# Changing a nanobody against RnfG

The target is the predicted NADH:ubiquinone oxidoreductase subunit RnfG from Fusobacterium necrogenes, possibly a single domain of it.

Target sequence: MKKILFMMAVLSVVAISAEVKEGVGKGYKGDIKLGVEVEGDKIVDIKVLECKESANIGGKALPKLIEQALVKQSADIDNVAGASRTSKGFKEALNNALGK

Starting nanobody, numbered sequentially rather than by an antibody scheme: QVQLQESGGGLVQAGGSLRLSCTASGRTSSILHMGWFRQAPGKEREFVATVLISSGSTDYADSVKGRFTISRDNAKNTVYLQMNSLKPEDTAVYYCAALVQLGDDPLDLRPYWGQGTQVTVSS

Here is the predicted structure of the unmutated complex.
Amino acid sequence: MKKILFMMAVLSVVAISAEVKEGVGKGYKGDIKLGVEVEGDKIVDIKVLECKESANIGGKALPKLIEQALVKQSADIDNVAGASRTSKGFKEALNNALGK
Amino acid sequence: QVQLQESGGGLVQAGGSLRLSCTASGRTSSILHMGWFRQAPGKEREFVATVLISSGSTDYADSVKGRFTISRDNAKNTVYLQMNSLKPEDTAVYYCAALVQLGDDPLDLRPYWGQGTQVTVSS
């Protein structure tokens, strides 16, 4: 009886499901495609689905951009020094995924 | 895997001060950032402040710069938000947030949230 009641309460809370939204932005060497997992108004994960940026510049910039976006919960973040086009493409992709 | 508990909210008159606390428990060694968001009735949740746990580097929303100060006590896994010169517009539920790196992948980041604490600033 307690387990059944608990499961119903948990199912009610868990009914707020995450959605994965895709977005594309133009980076330096090509498109940046993100998969953005959203629960209600919260960004819970950002995955890089496609990126043709160089590993040396673009690959080092993406972790920092994802970190900032998750901390701020928005695309209103700083560019990474030396990677301004990659940063712009990331922000564009994130806004595109969020419907902004 | 990380639990956050806020405290220190309450009712205060305009011009007053409050200090919020947020204590992290669980797998706290993987926390990169801790910070605060707020949500007023009928408004979207907005960023307030953050601190990078490793360095103490901070960032603030423009609306609170000069009035609010975030600080950390790593030994207690606690961050504080000192809120001075409070305005009725600061009335909101304040949420603690932590950004955690899962494992060794710098792209594998996950945010965790507290339950929130009410701050009410009366005119």

All structures and effects on binding described here come from computational prediction, not from laboratory measurement.

## 1. Pro106→Lys

Pro106, in the binder's CDR3 loop, only grazes the target's Pro63. Should we worry about binding if it becomes lysine?

Yes, binding is predicted to worsen greatly. The variant cannot be placed on the target with confidence, so its contacts are unknown. Proline restricts the backbone, and it may hold the loop in a useful shape despite touching so little. The starting design remains the current lead.

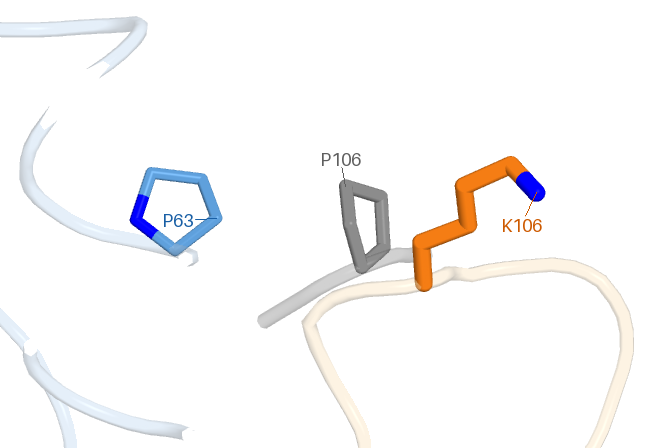
Pro106→Lys laid onto the earlier design's pose near target Pro63, with the old side chain gray, the new one orange and the target blue. Dashes in these pictures mark polar contacts in a single prediction; the discussion ignores those that don't recur across predictions.

## 2. Leu107→Phe

The binder's Leu107, also in CDR3, rests against Pro63 in a target helix. Is phenylalanine here an upgrade over the current lead?

Yes, it is a predicted upgrade. Phe107 keeps the contact with Pro63 and also reaches the target's Leu62 and Ile66 in the helix and Val48 on a strand. The broad, nonpolar ring probably covers this hydrophobic patch more fully than leucine can. The change is carried forward.

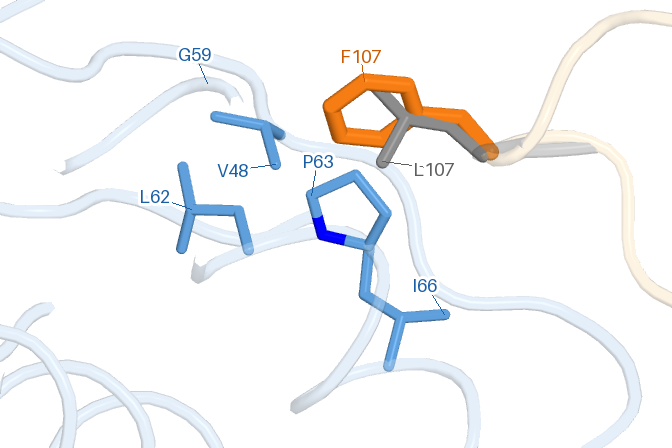
Leu107→Phe with target Val48, Gly59, Leu62, Pro63 and Ile66.

## 3. Phe107→His

The binder's Phe107 now lies against the target's Val48, Leu62, Pro63 and Ile66. True or false: with histidine in its place, the nanobody no longer binds as well as the current lead?

True, it is predicted to bind far less well, and no reliable pose emerges. Histidine is also aromatic, but it is smaller and more polar, and this greasy patch probably offers its ring nitrogens little in exchange for water. Phe107 stays.

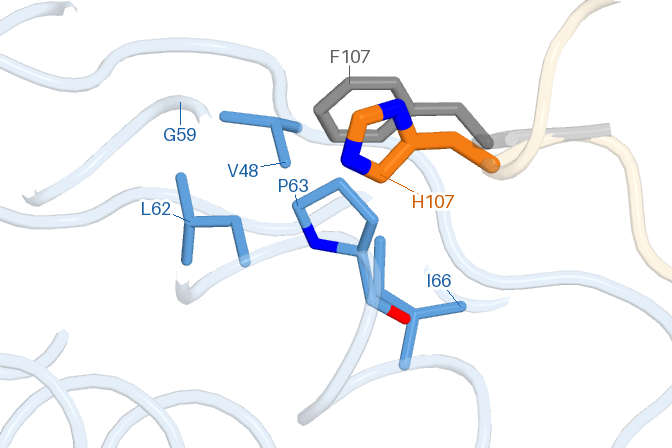
Phe107→His laid onto the earlier pose, with target Val48, Gly59, Leu62, Pro63 and Ile66.

## 4. Arg110→Lys

Arg110 in CDR3 touches the target's Val44, forms a salt bridge with Asp45 and sits near the similarly charged Lys47. Do a lysine variant and the current lead bind about equally?

No, the variant is computed to bind much worse, and its position on the target is uncertain. Lysine keeps the positive charge, so charge alone seems insufficient. Arginine's longer reach and flat guanidinium group, which donates hydrogen bonds in several directions, may be what matters. Arg110 is retained.

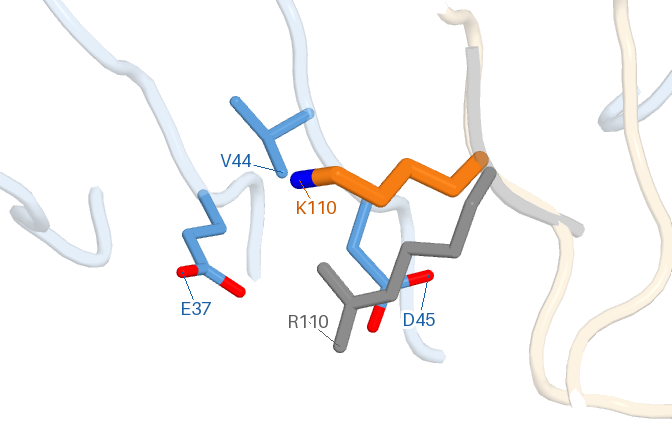
Arg110→Lys laid onto the earlier pose, with target Glu37, Val44 and Asp45.

## 5. Pro111→Leu

Pro111 in CDR3 leans on Val44, in a target strand. Would you keep a variant with leucine here, or drop it?

Keep it, since predicted binding improves greatly. Leu111 makes a backbone-to-backbone hydrogen bond with Val44 and nestles against the target's Val44, Leu70 and Gln73. Unlike proline, leucine has a backbone NH to donate, so the gain plausibly combines main-chain pairing with fuller packing.

Elsewhere, binder Tyr95 now meets target Lys42, and binder Phe107 reaches target Gly59. The binder's Arg110 gains a salt bridge to target Glu39 and is no longer close to Lys47, while its Leu109 loses touch with target Leu70. This variant becomes the current lead.

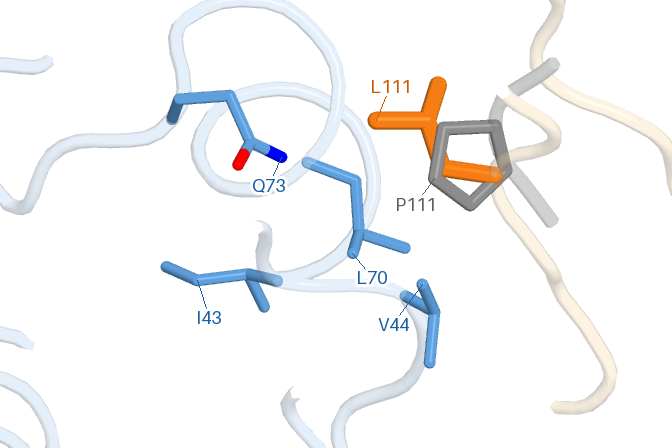
Pro111→Leu with target Ile43, Val44, Leu70 and Gln73.

## 6. Leu109→Tyr

Leu109 in CDR3 lies along the target helix at Ile66 and Glu67. Is a change to tyrosine any cause for concern?

Yes, binding is expected to fall sharply. Tyr109 keeps those contacts and adds the target's Pro63 and Leu70, so the contacts alone do not explain the loss. A bulky ring with a polar tip may fit this spot less comfortably than leucine, even while touching more of it. Leu109 stays.

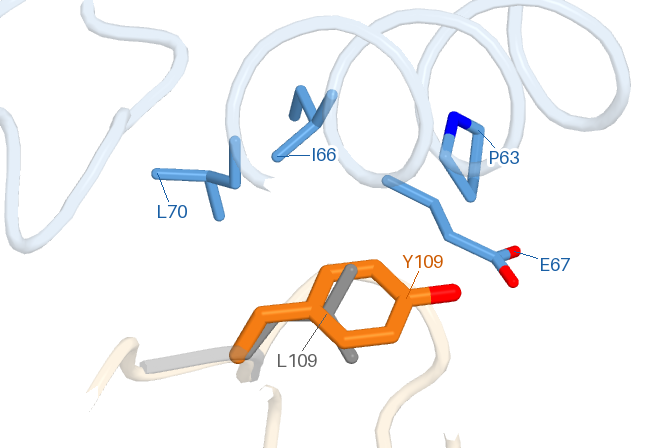
Leu109→Tyr with target Pro63, Ile66, Glu67 and Leu70.

## 7. Asp59→Ala

The binder's Asp59, in CDR2, forms a salt bridge with the target's Lys72. Is alanine a step up from the current lead?

No, it is a large step down in predicted binding. Ala59 makes no lasting contact with the target. A methyl group cannot replace the carboxylate, and the loss of this charge pairing with Lys72 is the likely cost. Asp59 is kept.

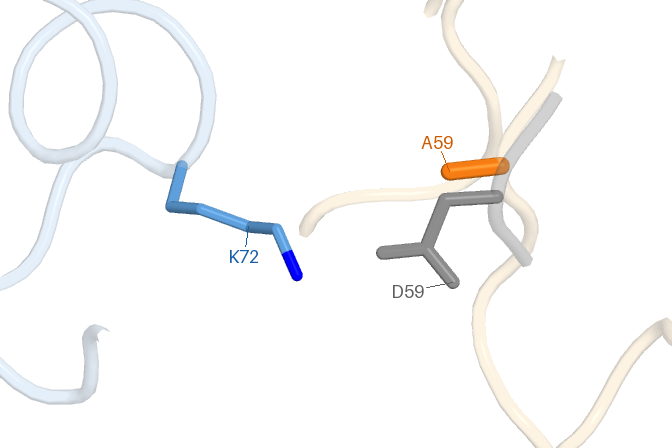
Asp59→Ala with target Lys72.

## 8. Thr50→Leu

Thr50 in CDR2 sits against Val71 on the target helix. True or false: with leucine here, binding falls below that of the current lead?

True, and by a wide margin in the prediction, which yields no trustworthy complex. A hydrophobic residue might seem a natural partner for valine, but leucine is larger than threonine and lacks its hydroxyl. The site may need threonine's compact shape. The change is discarded.

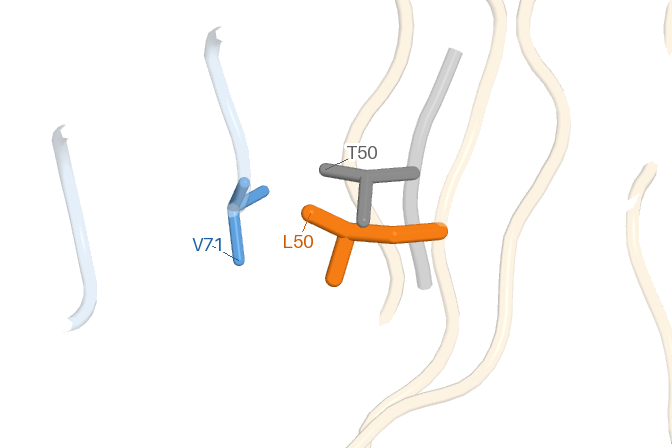
Thr50→Leu with target Val71.

## 9. Leu99→Pro

Leu99, near the start of CDR3, contacts the target's Glu67, Leu70 and Val71. Someone claims that a proline variant binds about as well as the current lead. Does the claim hold?

No, modelled binding is far worse, and the variant has no dependable pose. Proline shortens the side chain's reach and constrains the backbone, either of which could spoil leucine's fit against the helix. Leu99 remains.

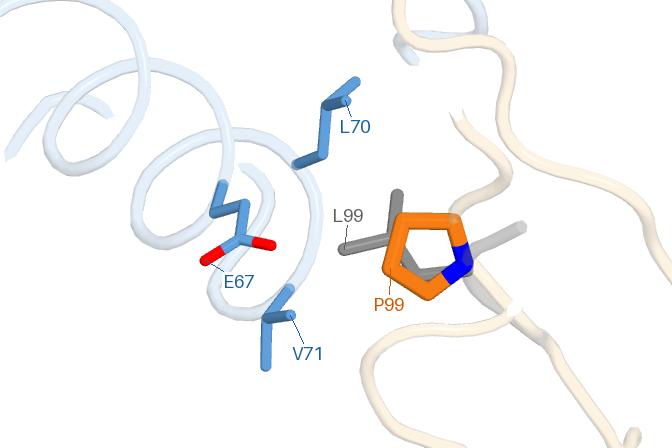
Leu99→Pro with target Glu67, Leu70 and Val71.

## 10. Leu99→Lys

Lysine now replaces the same binder leucine, which touches the target's Glu67, Leu70 and Val71. Should this variant be kept or dropped?

Drop it, because predicted binding suffers badly and no convincing arrangement of the complex appears. Lysine could in principle pair with Glu67, but it would also bring a charge up against Leu70 and Val71. Losing a well-fitted nonpolar side chain probably outweighs any attraction.

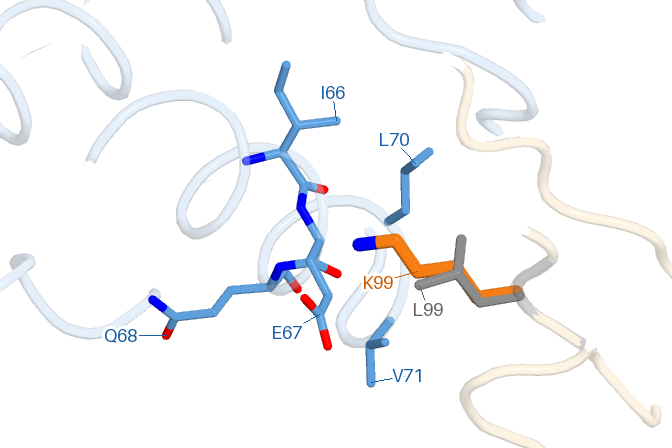
Leu99→Lys laid onto the earlier pose, with target Ile66, Glu67, Gln68, Leu70 and Val71.

## 11. Leu111→Tyr

The binder's Leu111 pairs its backbone with the target's Val44 and touches Val44, Leu70 and Gln73. Need we worry about putting tyrosine there?

Yes, binding is predicted to be much weaker. Tyr111 preserves all those interactions, and it also touches the target's Val71 and hydrogen-bonds to its backbone. These contacts do not account for the result. Perhaps the space suits a medium aliphatic side chain and accepts a rigid ring only with strain. Leu111 stays.

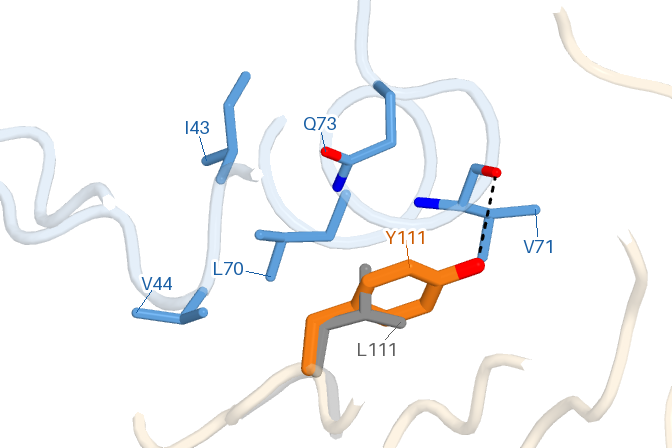
Leu111→Tyr with target Ile43, Val44, Leu70, Val71 and Gln73.

## 12. Leu99→Ile

The binder's Leu99, set against the target's Glu67, Leu70 and Val71, changes to its isomer isoleucine. Is that an upgrade?

No, it is a large predicted downgrade, and the binding pose is unresolved. Isoleucine matches leucine in size and is similarly hydrophobic, but it branches closer to the backbone. Together with the proline and lysine results, this suggests that the position depends on leucine's particular shape. The current lead is unchanged.

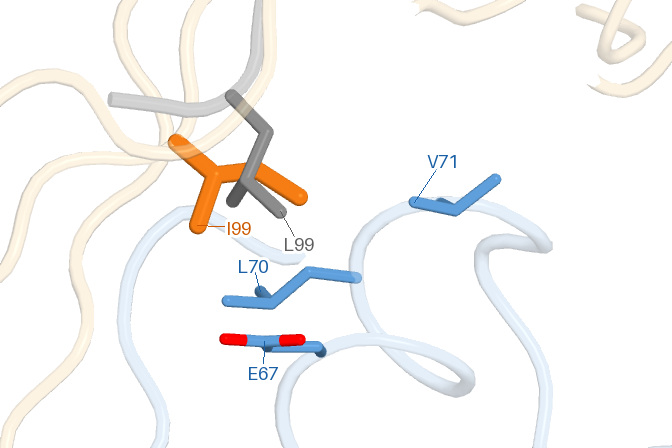
Leu99→Ile with target Glu67, Leu70 and Val71.

## 13. Asp108→Glu

Asp108 in CDR3 makes a salt bridge with the target's Lys47. True or false: with glutamate here, the nanobody binds less well than the current lead?

False, it is predicted to bind about as well. Glu108 only brushes Lys47, so the salt bridge seems to contribute little, as is common for charge pairs exposed to water. With no clear gain from the change, Asp108 stays.

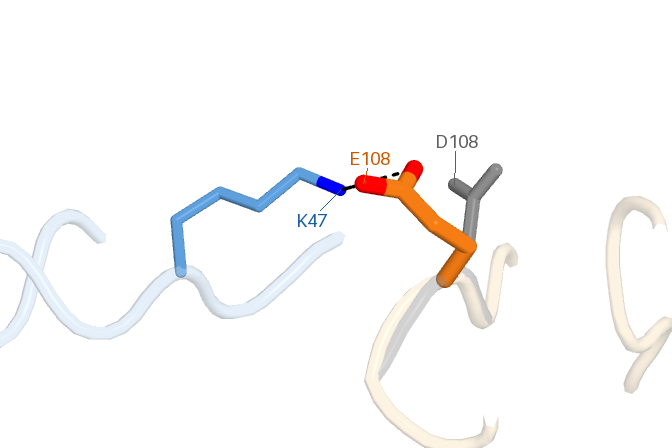
Asp108→Glu with target Lys47.

## 14. Phe107→Trp

The binder's Phe107 covers the target's Val48, Gly59, Leu62, Pro63 and Ile66. Is it true that a tryptophan variant and the current lead bind about equally?

No, the variant's computed binding is worse. Trp107 touches the same residues, but binder Pro106 loses contact with target Pro63, and binder Leu109 with target Ile66. The larger ring probably suits the patch chemically while nudging its loop neighbours away. Phe107 is retained.

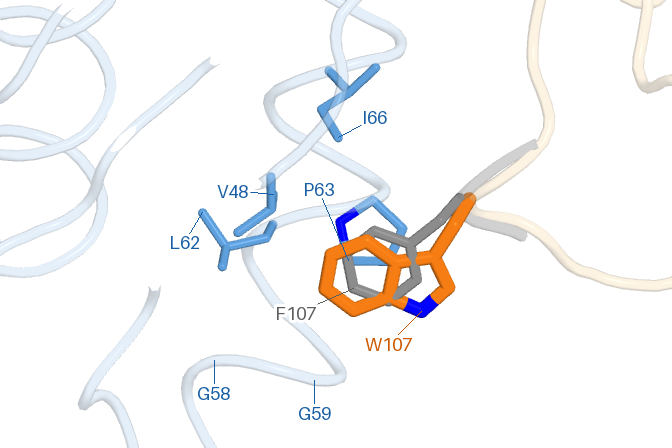
Phe107→Trp with target Val48, Gly58, Gly59, Leu62, Pro63 and Ile66.

## 15. Thr50→Arg

The binder's Thr50, in contact with the target's Val71, becomes arginine. Would you keep this variant or let it go?

Let it go, as expected binding drops steeply and the nanobody cannot be positioned reliably. Like leucine, arginine may be too large for the site. Its positive charge could also be unwelcome near the target's Lys72.

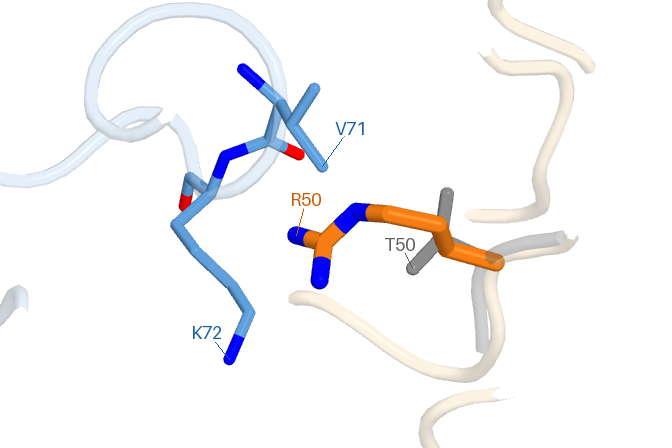
Thr50→Arg laid onto the earlier pose, with target Val71 and Lys72.

## 16. Pro106→Leu

In the current lead, the binder's Pro106 rests on the target's Pro63. Is there reason to be uneasy about leucine here?

Yes, binding is predicted to deteriorate greatly. Leu106 still touches Pro63, but nearby contacts shift: binder Phe107 loses target Gly59, and binder Leu109 trades target Ile66 for Leu70. As with lysine, the likely cost is the loss of proline's hold on the loop's shape. Pro106 stays.

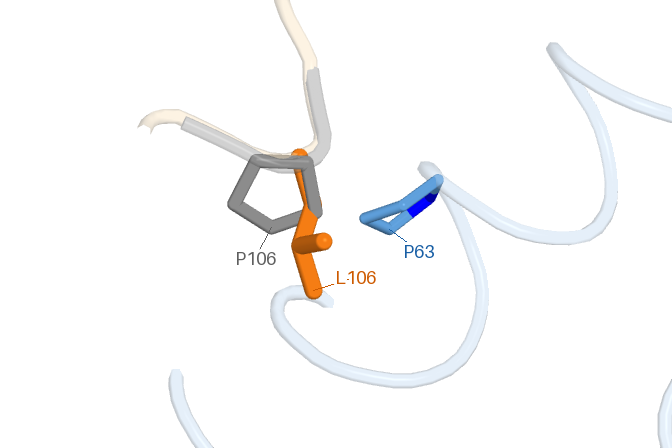
Pro106→Leu with target Pro63.

## 17. Thr50→Pro

Proline takes the place of the binder's Thr50, which touches the target's Val71. Does this improve on the current lead?

No, the prediction is far worse. Pro50 has no consistent contact with the target, and the binder's framework Phe47 loses its contact with target Lys72. Proline is compact, but it removes a backbone NH and may distort the local structure, so small size alone seems not to be enough. Thr50 remains.

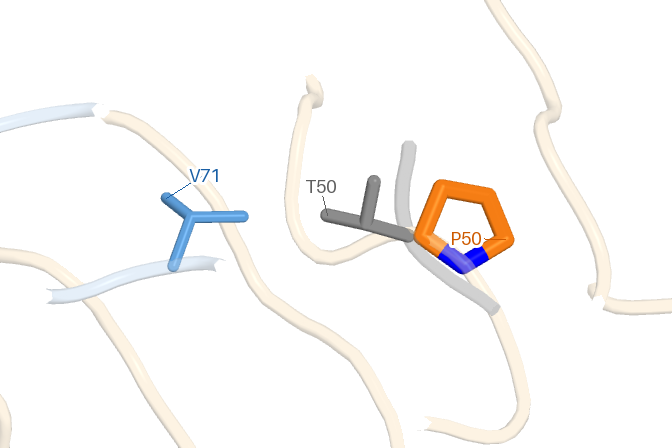
Thr50→Pro with target Val71.

## 18. Arg110→Pro

In the current lead, the binder's Arg110 forms salt bridges with the target's Glu37, Glu39 and Asp45 and lies against Val44. True or false: proline here lowers binding?

True, predicted binding is far lower. Pro110 only skims Val44 and Asp45. Binder Phe107 also loses target Gly59, and binder Leu111 loses target Gln73, although binder Gln39 gains a hydrogen bond to target Asp41. Leaving the acidic strands without their arginine partner probably explains much of the loss, and a stiffer backbone may add to it. Arg110 is kept.

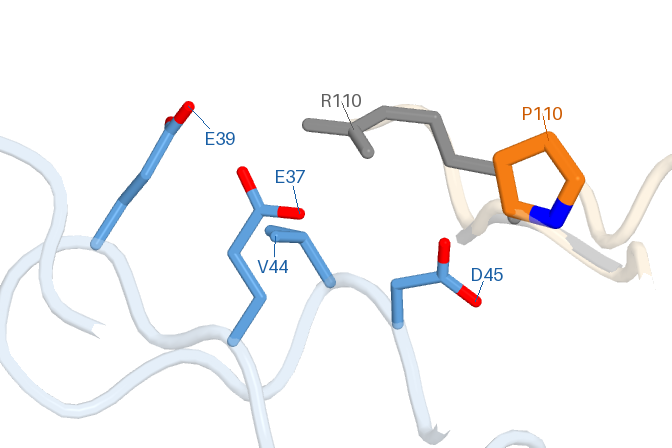
Arg110→Pro with target Glu37, Glu39, Val44 and Asp45.

## 19. Gly103→Ser

Gly103 in CDR3 has no persistent contact with the target. Do a serine variant and the current lead bind about equally?

No, the variant is predicted to bind better. Ser103 makes no persistent contact either, so direct interactions do not explain the gain. Serine allows fewer backbone conformations than glycine and may steady the loop. The change is carried forward.

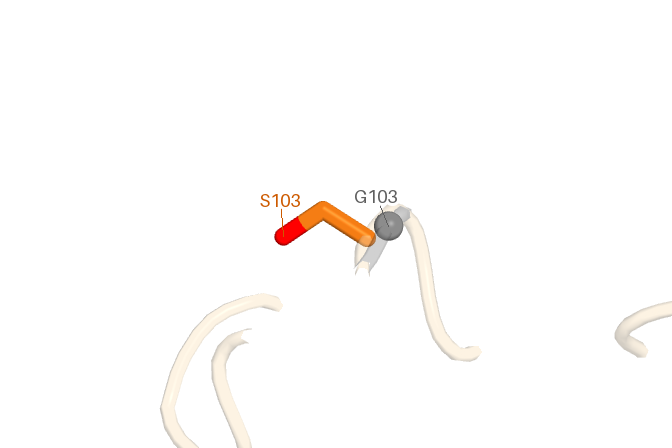
Gly103→Ser, with no target residue close enough to be drawn.

## The resulting design and what the target favors

The best design overall combines Leu107→Phe, Pro111→Leu and Gly103→Ser. It is predicted to bind far better than the starting nanobody, and its interface is modelled with confidence.

Final sequence: QVQLQESGGGLVQAGGSLRLSCTASGRTSSILHMGWFRQAPGKEREFVATVLISSGSTDYADSVKGRFTISRDNAKNTVYLQMNSLKPEDTAVYYCAALVQLSDDPFDLRLYWGQGTQVTVSS

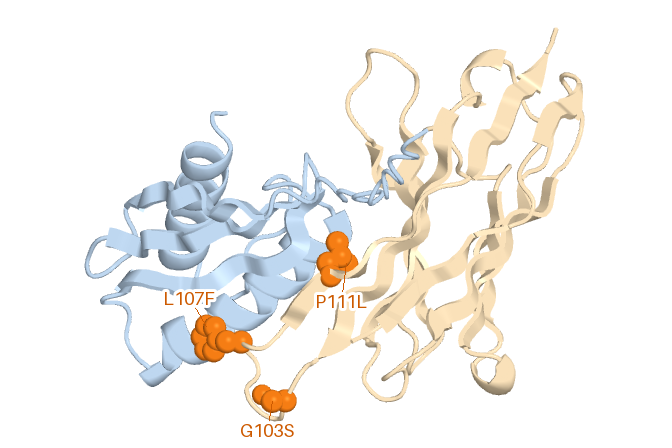
The whole final complex, with the target pale blue, the binder pale orange and the side chains that differ from the start as orange spheres.

The predictions favor a CDR3 that fits closely against the target's helix and neighbouring strands. At binder position 107, phenylalanine does best of the residues tried, covering the target's Val48, Leu62, Pro63 and Ile66. Leucine is preferred at 111, where it pairs with the backbone of target Val44 and reaches Leu70, and also at 99 and 109, along the helix. The binder's Pro106 and Ser103 are favored too, possibly for their effect on loop shape.

Around these contacts, the predictions favor complementary charges: binder Arg110 facing target Glu37 and Glu39, and binder Asp59 facing target Lys72. Position 108 accepts either acidic residue, and a compact threonine at 50 suits target Val71. The binder's His33 in CDR1 and its framework Phe37, Arg45, Phe47, Tyr95 and Trp113 also line the interface, but no variant tests them.

The predictions argue against removing those charge pairs, putting polar or charged groups on the hydrophobic patches, introducing proline at 50, 99 or 110, and enlarging the preferred side chains at 50, 107, 109 or 111. Even close substitutes, such as isoleucine at 99 or lysine at 110, fare poorly. This target appears to reward side chains of the matching shape more than side chains that simply touch more of it.